# Nanobody mutants against the Spo0A C-terminal domain

The target was a sporulation initiation factor Spo0A C-terminal domain-containing protein.

Target sequence: MERKIRKILVELGMKQYLPGFQYIIEVEMLMFENRNRRLSEIYRIIGEEHSTKEKSVYQAIKWVVGNINTTTELYKKINETDKPVSIYMFVNSLYLYLWEDRKNED

Starting nanobody, numbered sequentially like the target: QVQLQESGGGLVQAGGSLRLSCAASGSTGSIAYMGWYRQAPGKEREFVAGIRRLGSTRYADSVKGRFTISRDNDTVYLQMNSLKPEDTAVYYCAAIQFSGEGETVVHEYWGQGTQVTVSS

Predicted complex (target, then binder):
Amino acid sequence: MERKIRKILVELGMKQYLPGFQYIIEVEMLMFENRNRRLSEIYRIIGEEHSTKEKSVYQAIKWVVGNINTTTELYKKINETDKPVSIYMFVNSLYLYLWEDRKNED
Amino acid sequence: QVQLQESGGGLVQAGGSLRLSCAASGSTGSIAYMGWYRQAPGKEREFVAGIRRLGSTRYADSVKGRFTISRDNDTVYLQMNSLKPEDTAVYYCAAIQFSGEGETVVHEYWGQGTQVTVSS
Repeated sequence: MERKIRKILVELGMKQYLPGFQYIIEVEMLMFENRNRRLSEIYRIIGEEHSTKEKSVYQAIKWVVGNINTTTELYKKINETDKPVSIYMFVNSLYLYLWEDRKNED
Repeated sequence: QVQLQESGGGLVQAGGSLRLSCAASGSTGSIAYMGWYRQAPGKEREFVAGIRRLGSTRYADSVKGRFTISRDNDTVYLQMNSLKPEDTAVYYCAAIQFSGEGETVVHEYWGQGTQVTVSS
């Protein structure tokens, strides 16, 4: 799962050295772990893991989402548009894209 | 709550066709995705086809060009043409629903499945 998310984010043009890159991977993995978590709880969990505040996690994610190349075929497959989307739309659309291909784990 | 009911499975000869239906009922207004998955005896459940709320479709490579997913309101269809014995499986309908704007709580629903058997 993590390797697949990383490949998608790189293909979207997201810079791996930015903190928000890793945070998005962790957001998605936490969503797959427990489907009932709210995004604010997810950001808080990530913040505790990285010794930073919930708001800092959100801002780091906002930065990297704002720098995505929206013109790629992959972006259109994930978001059903070639226009910028909100963080909520991006995280949910990426989750759904990953969920569509998910197999039962052995 | 969302409930999914599959229909249209059965026995068909190789090269034949079947059309599966999945009707969603209940609180369906926030369904973001509906899709078909299949599980053959002794194999893992695998993705077949999916359709997003705005109409974007995806297919597994093994069914591309033979299967077509479509949506009419809260019912999705899977048209299966040129069926092969390898397509024999229980076919499951699934739906993903997002619970509300501003907070992500994901609900996953599955139907009970419908058997498709393709004889040689």

All structures and binding effects here were computed, and none was measured.

## CDR2 and CDR1

Against the starting design, R52S/R58N was predicted to leave a far poorer binder. Both CDR2 arginines had formed salt bridges with target E100. R52 had also hydrogen-bonded to the target's I78 backbone, while R58 had bonded to its Y97 backbone and paired with its D101. The mutant gave no reliable pose, probably because short, neutral side chains could not supply that reach or charge.

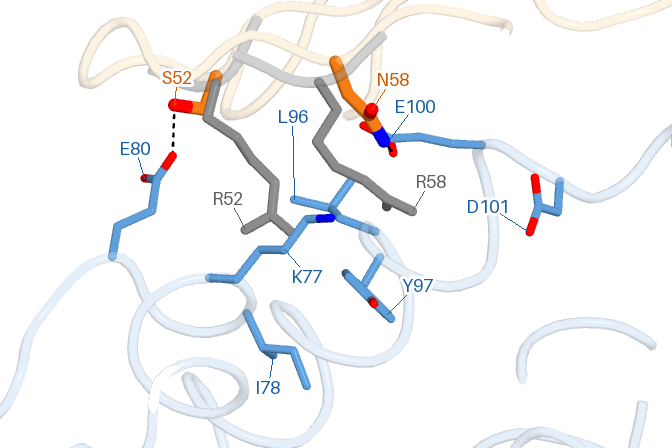
R52S/R58N near target I78, Y97, E100 and D101, with old side chains gray, new ones orange and target residues blue. In every panel, a dashed line is a polar contact in that particular model; only those that persist from model to model count as bonds in the text.

As for R58V, the binder ended up binding worse in the prediction, again without a dependable pose. Valine could replace neither the salt bridges to target E100 and D101 nor the hydrogen bond to Y97, suggesting that this arginine mattered even with its neighbor intact.

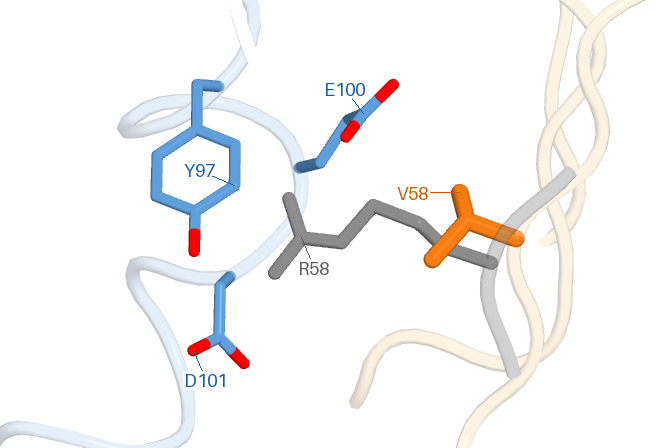
R58V with target Y97, E100 and D101.

In the Y33L mutant, the binder's modelled hold on the target was stronger. This CDR1 leucine lay against target L96, W99 and E100, as tyrosine had. Elsewhere, binder A32 reached target L96, binder F98 reached Y95, and framework Y37 hydrogen-bonded to the target's W99 backbone. The smaller hydrophobic side chain may have let its neighbors settle closer. Y33L was carried forward.

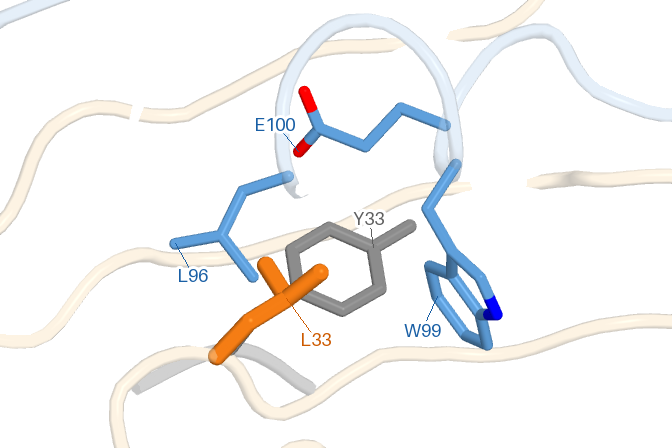
Y33L with target L96, W99 and E100.

R52D was predicted to be a large setback, and no convincing pose emerged. Aspartate put a negative charge where arginine had sat between target E80 and E100, plausibly turning attraction into repulsion.

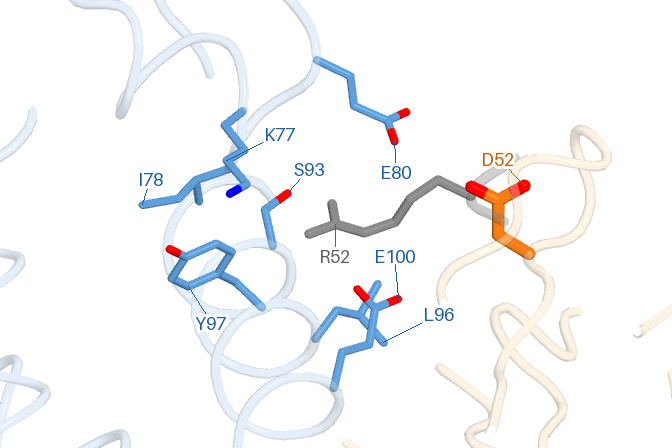
R52D with target I78, E80, L96 and E100.

The computed binding call for R53K/R58W was a loss. Binder R53 had only grazed target E80, and lysine found no stable partner. Tryptophan rested on target K77 and E100 without the salt bridges or hydrogen bond of R58. That seemed the likelier cost, despite a new salt bridge from binder R52 to E80, though the changes were not separated.

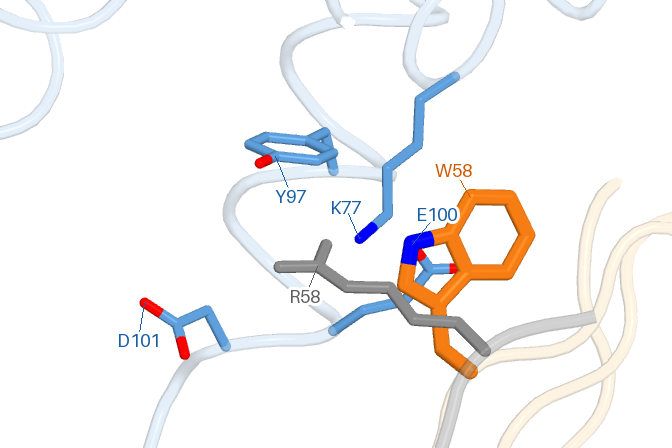
R58W with target K77, Y97, E100 and D101.

Against the best design so far, G55N/R58I was predicted to leave a much poorer binder. Asparagine, like glycine, hardly met target E80. Isoleucine leaned on target K77 and E100 with no polar bonds, and binder F98 lost contact with target Y95. Either change could have contributed, but every mutant lacking R58 had now fared worse.

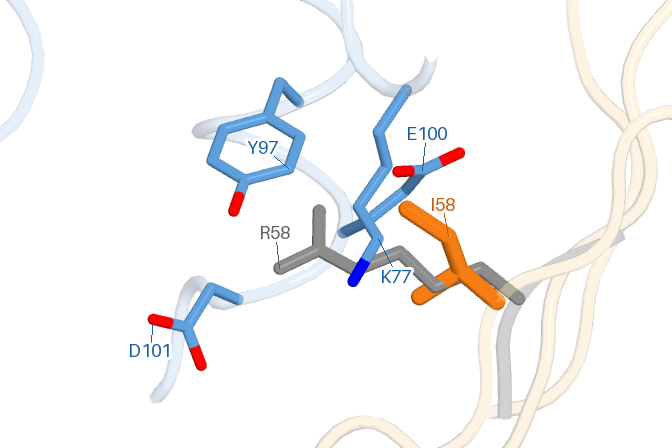
R58I with target K77, Y97, E100 and D101.

With L54Y, the binder was expected to bind about as well as before. Tyrosine kept leucine's packing against target E80 and added a hydrogen bond through the binder's backbone. The extra bond brought no evident benefit, and leucine stayed.

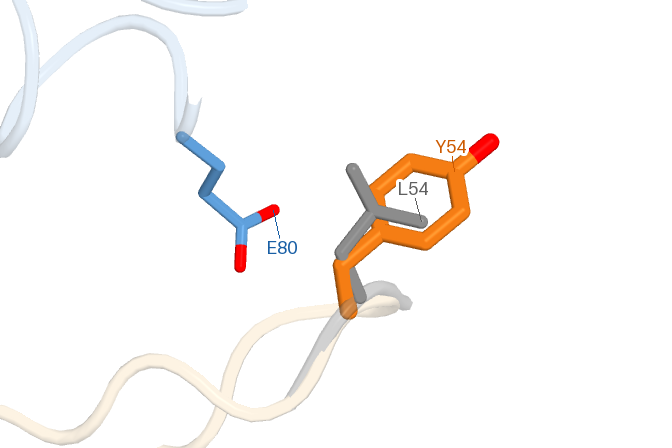
L54Y with target E80.

In the R52Y mutant, the predicted hold was weaker. Tyrosine still lay against target E80 and L96 and hydrogen-bonded to E100, but the salt bridge and the bond to the target's I78 backbone were gone. Bulk and a hydroxyl apparently covered only part of arginine's role.

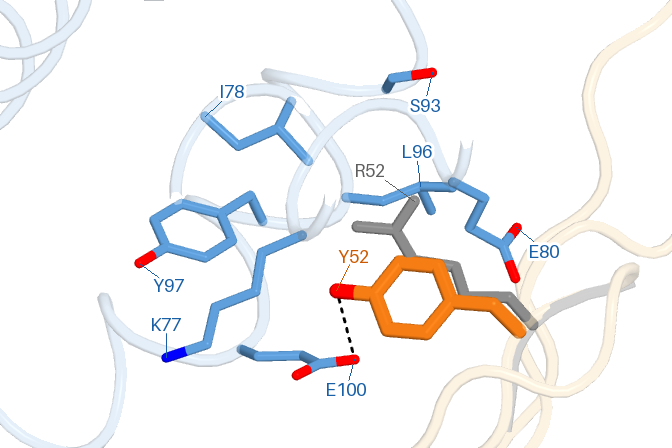
R52Y with target I78, E80, L96 and E100.

L33N/S56T was likely a major setback for binding, with no trustworthy pose predicted. Asparagine put a polar amide where leucine had met target L96 and W99. Threonine added a methyl group where serine had bonded to target E80 through both backbone and side chain. Either could have disturbed the fit.

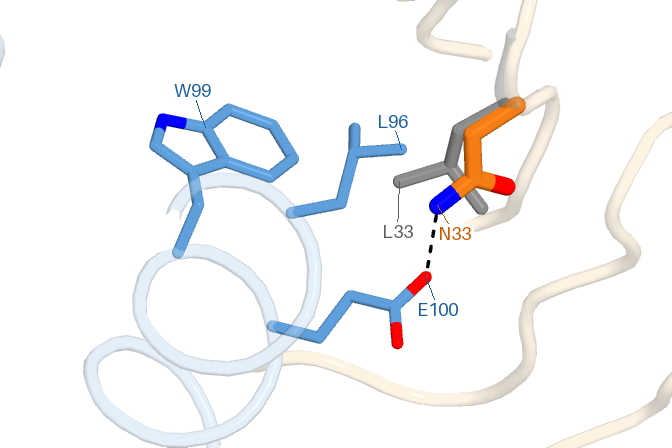
L33N with target L96, W99 and E100.

## CDR3 and position 55 of CDR2

The predicted binding call for I96P/G102T was a large loss. In CDR3, proline retained isoleucine's contacts with target L96 and W99, and threonine packed against target Y88, which glycine had only brushed. Binder R45 gained contact with target N104, while binder A32 left L96. These shifts hardly explained the drop, although proline may have strained the backbone at the loop's base.

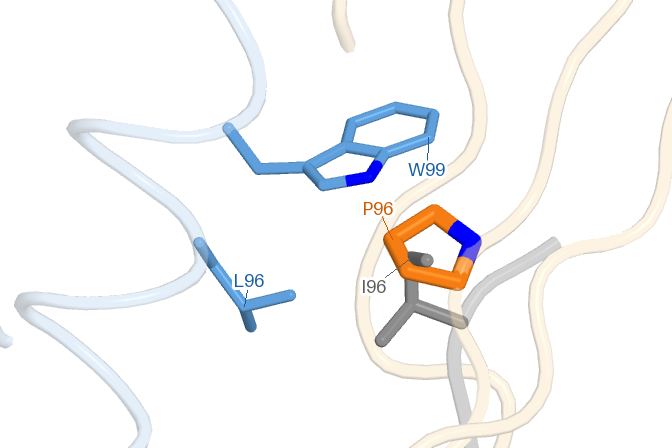
I96P with target L96 and W99.

Against the best design so far, F98Y/G102T was predicted to leave a poorer binder. Phenylalanine had touched target N92, Y95 and L96, whereas tyrosine kept only N92, and binder T102 made no lasting contact. The added hydroxyl may have suited this largely hydrophobic patch poorly, but neither change was tried alone.

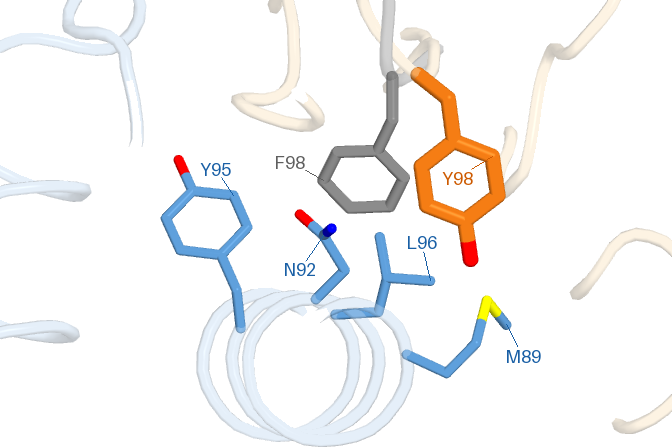
F98Y with target N92, Y95 and L96.

As for G55L, the binder ended up with worse computed binding. Both residues scarcely touched target E80, so contacts offered no explanation. The CDR2 turn may need glycine's backbone freedom, which would also fit the earlier mutant containing G55N.

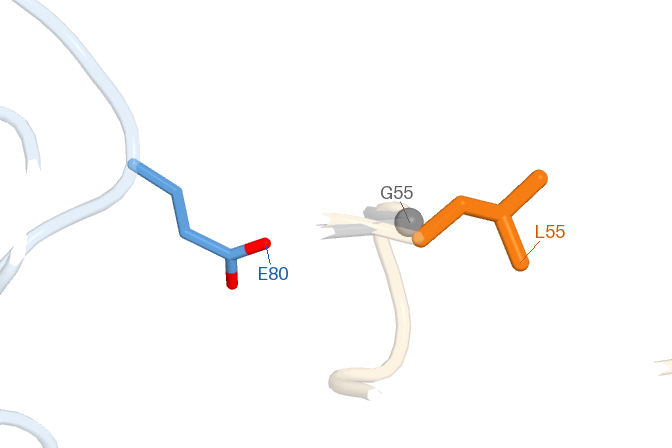
G55L with target E80.

In the E103S mutant, the modelled hold was stronger. The CDR3 glutamate had formed a salt bridge with target R38 in the starting design, but by now only skimmed R38 and L39. Serine's backbone hydrogen-bonded to target N92, perhaps because a small, neutral residue let the loop reseat. Binder R45 also reached target N104, although binder E44 came near the like-charged target E105. E103S was kept.

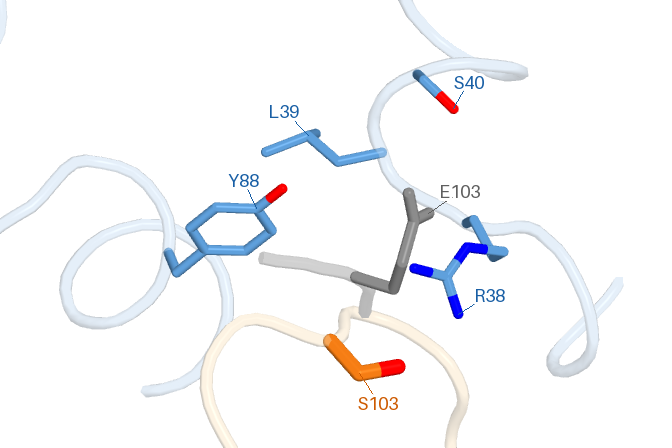
E103S with target R38, L39 and Y88.

I96V was predicted to be a wash. Valine covered target L96 and W99 as isoleucine had, so the extra carbon seemed dispensable. Binder E108 gained a hydrogen bond to target Y95 and binder E44 moved away from target E105, but framework bonds to the target's R102 and N104 backbones disappeared. Isoleucine stayed.

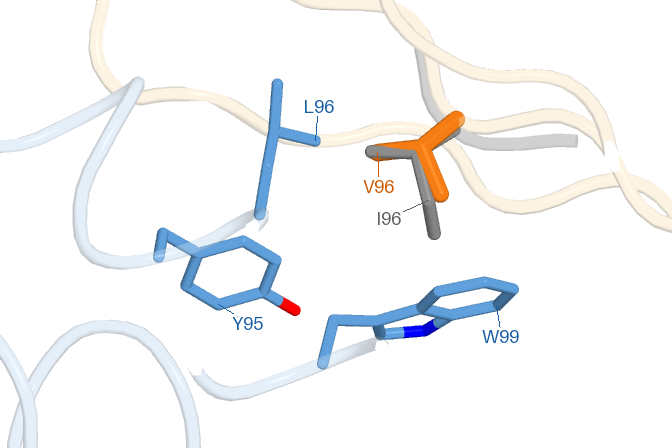
I96V with target Y95, L96 and W99.

The computed binding call for G102M was a gain. Glycine's backbone hydrogen bond to target Y88 gave way to methionine packing against that residue, and binder T104 joined it. Binder E44 left target E105 for N104. A long, flexible side chain may suit the aromatic ring, while threonine had been tried here only alongside other changes and before E103S. G102M was carried forward.

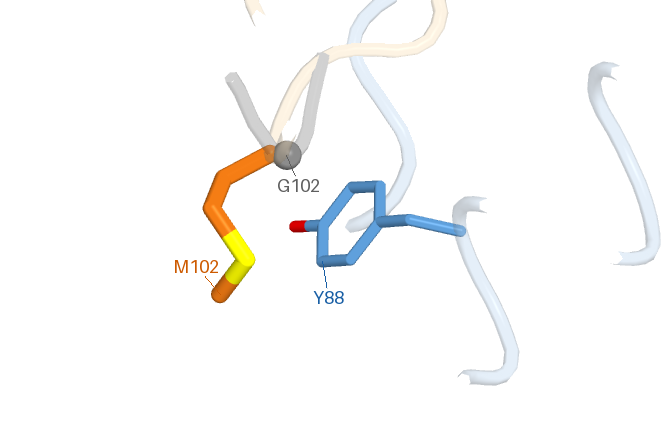
G102M with target Y88.

Against the best design so far, A94G/E108L was predicted to leave a better binder. At the ends of CDR3, glycine gave up alanine's contact with target W99, and leucine traded glutamate's salt bridge to target R35 and hydrogen bond to W99 for packing against both. Binder E44 also reached target K103. Nonpolar cover may have suited the tryptophan and the arginine's stem, but credit could not be divided. Both changes were kept.

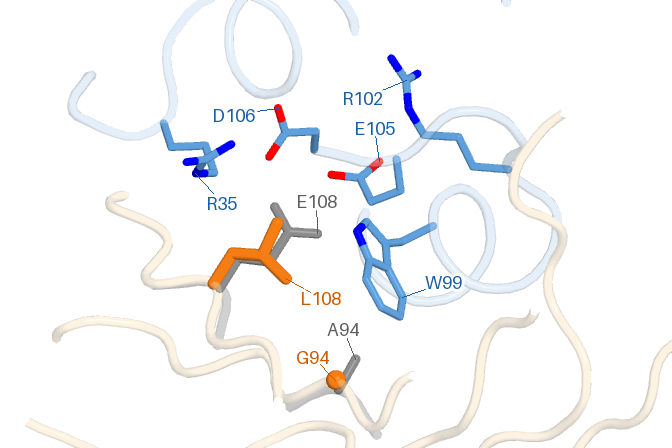
A94G/E108L with target R35 and W99.

## The CDR loops at target E80 and L96

With L54Y on this newer background, the binder was expected to bind about as well as before. Tyrosine again packed against target E80 and added a backbone hydrogen bond, and the change was not retained.

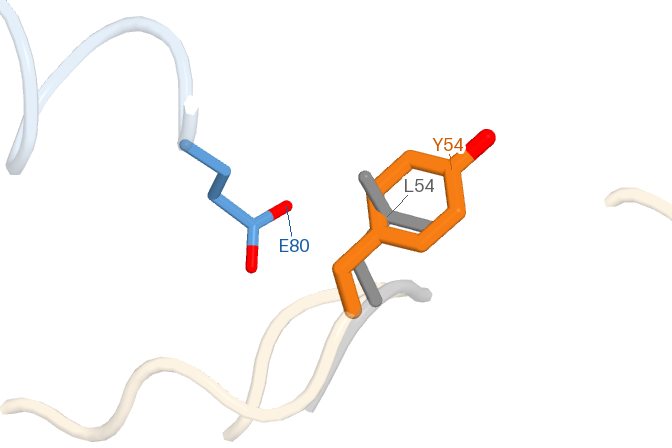
L54Y with target E80.

In the A32G/L54Y mutant, the predicted hold was stronger. Tyrosine made the same contacts with target E80, glycine loosened CDR1's contact with target L96, and binder E44 left target K103. Since L54Y alone had made little difference, the gain probably came from A32G or from the pairing. The contacts did not explain it, though added loop flexibility was a possibility. Both changes were kept.

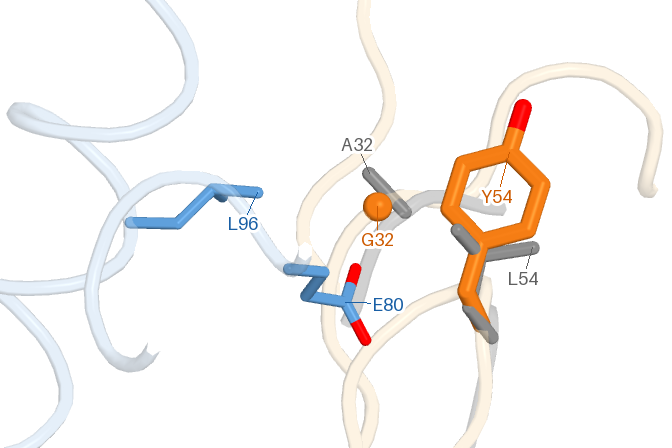
A32G/L54Y with target E80 and L96.

## The assembled interface

The best design overall carried A32G/Y33L/L54Y/A94G/G102M/E103S/E108L. It was predicted to bind far better than the start, with a confidently modelled interface.

Final sequence: QVQLQESGGGLVQAGGSLRLSCAASGSTGSIGLMGWYRQAPGKEREFVAGIRRYGSTRYADSVKGRFTISRDNDTVYLQMNSLKPEDTAVYYCGAIQFSGEMSTVVHLYWGQGTQVTVSS

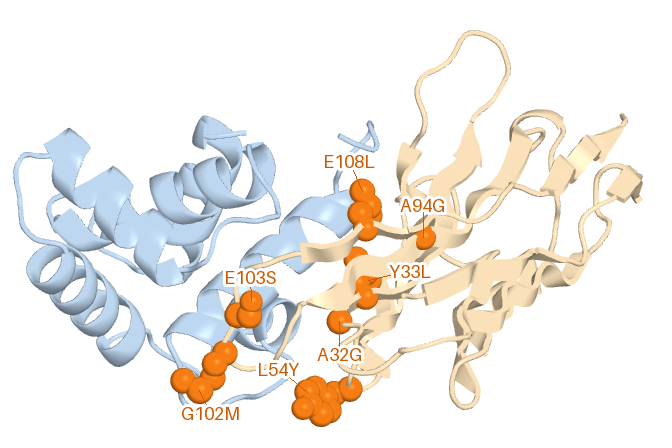
The final complex, with the target pale blue, the binder pale orange and side chains that differ from the start as orange spheres.

The predictions favored arginine at binder positions 52 and 58, where long, positive side chains paired with target E100 and bonded to the I78 and Y97 backbones. Beside them, binder G55 and S56 bonded to target E80, and position 54 accepted leucine or tyrosine.

Around target Y95, L96 and W99, the models favored hydrophobic binder residues: leucine at 33, isoleucine or valine at 96, and phenylalanine at 98, supported by framework Y37 and W110. Leucine at 108 was favored together with G94, and glycine at 32 together with Y54. At the CDR3 tip, methionine at 102 suited target Y88, and serine at 103 was preferred to glutamate.

The predictions argued against replacing R52 or R58, especially with an acid at 52, and against leucine at 55. Binder N33, T56, P96, Y98 and T102 deserved caution, although each appeared only in a double mutant. An added hydrogen bond did not guarantee better predicted binding, and giving up a salt bridge at the end of CDR3 did not prevent it.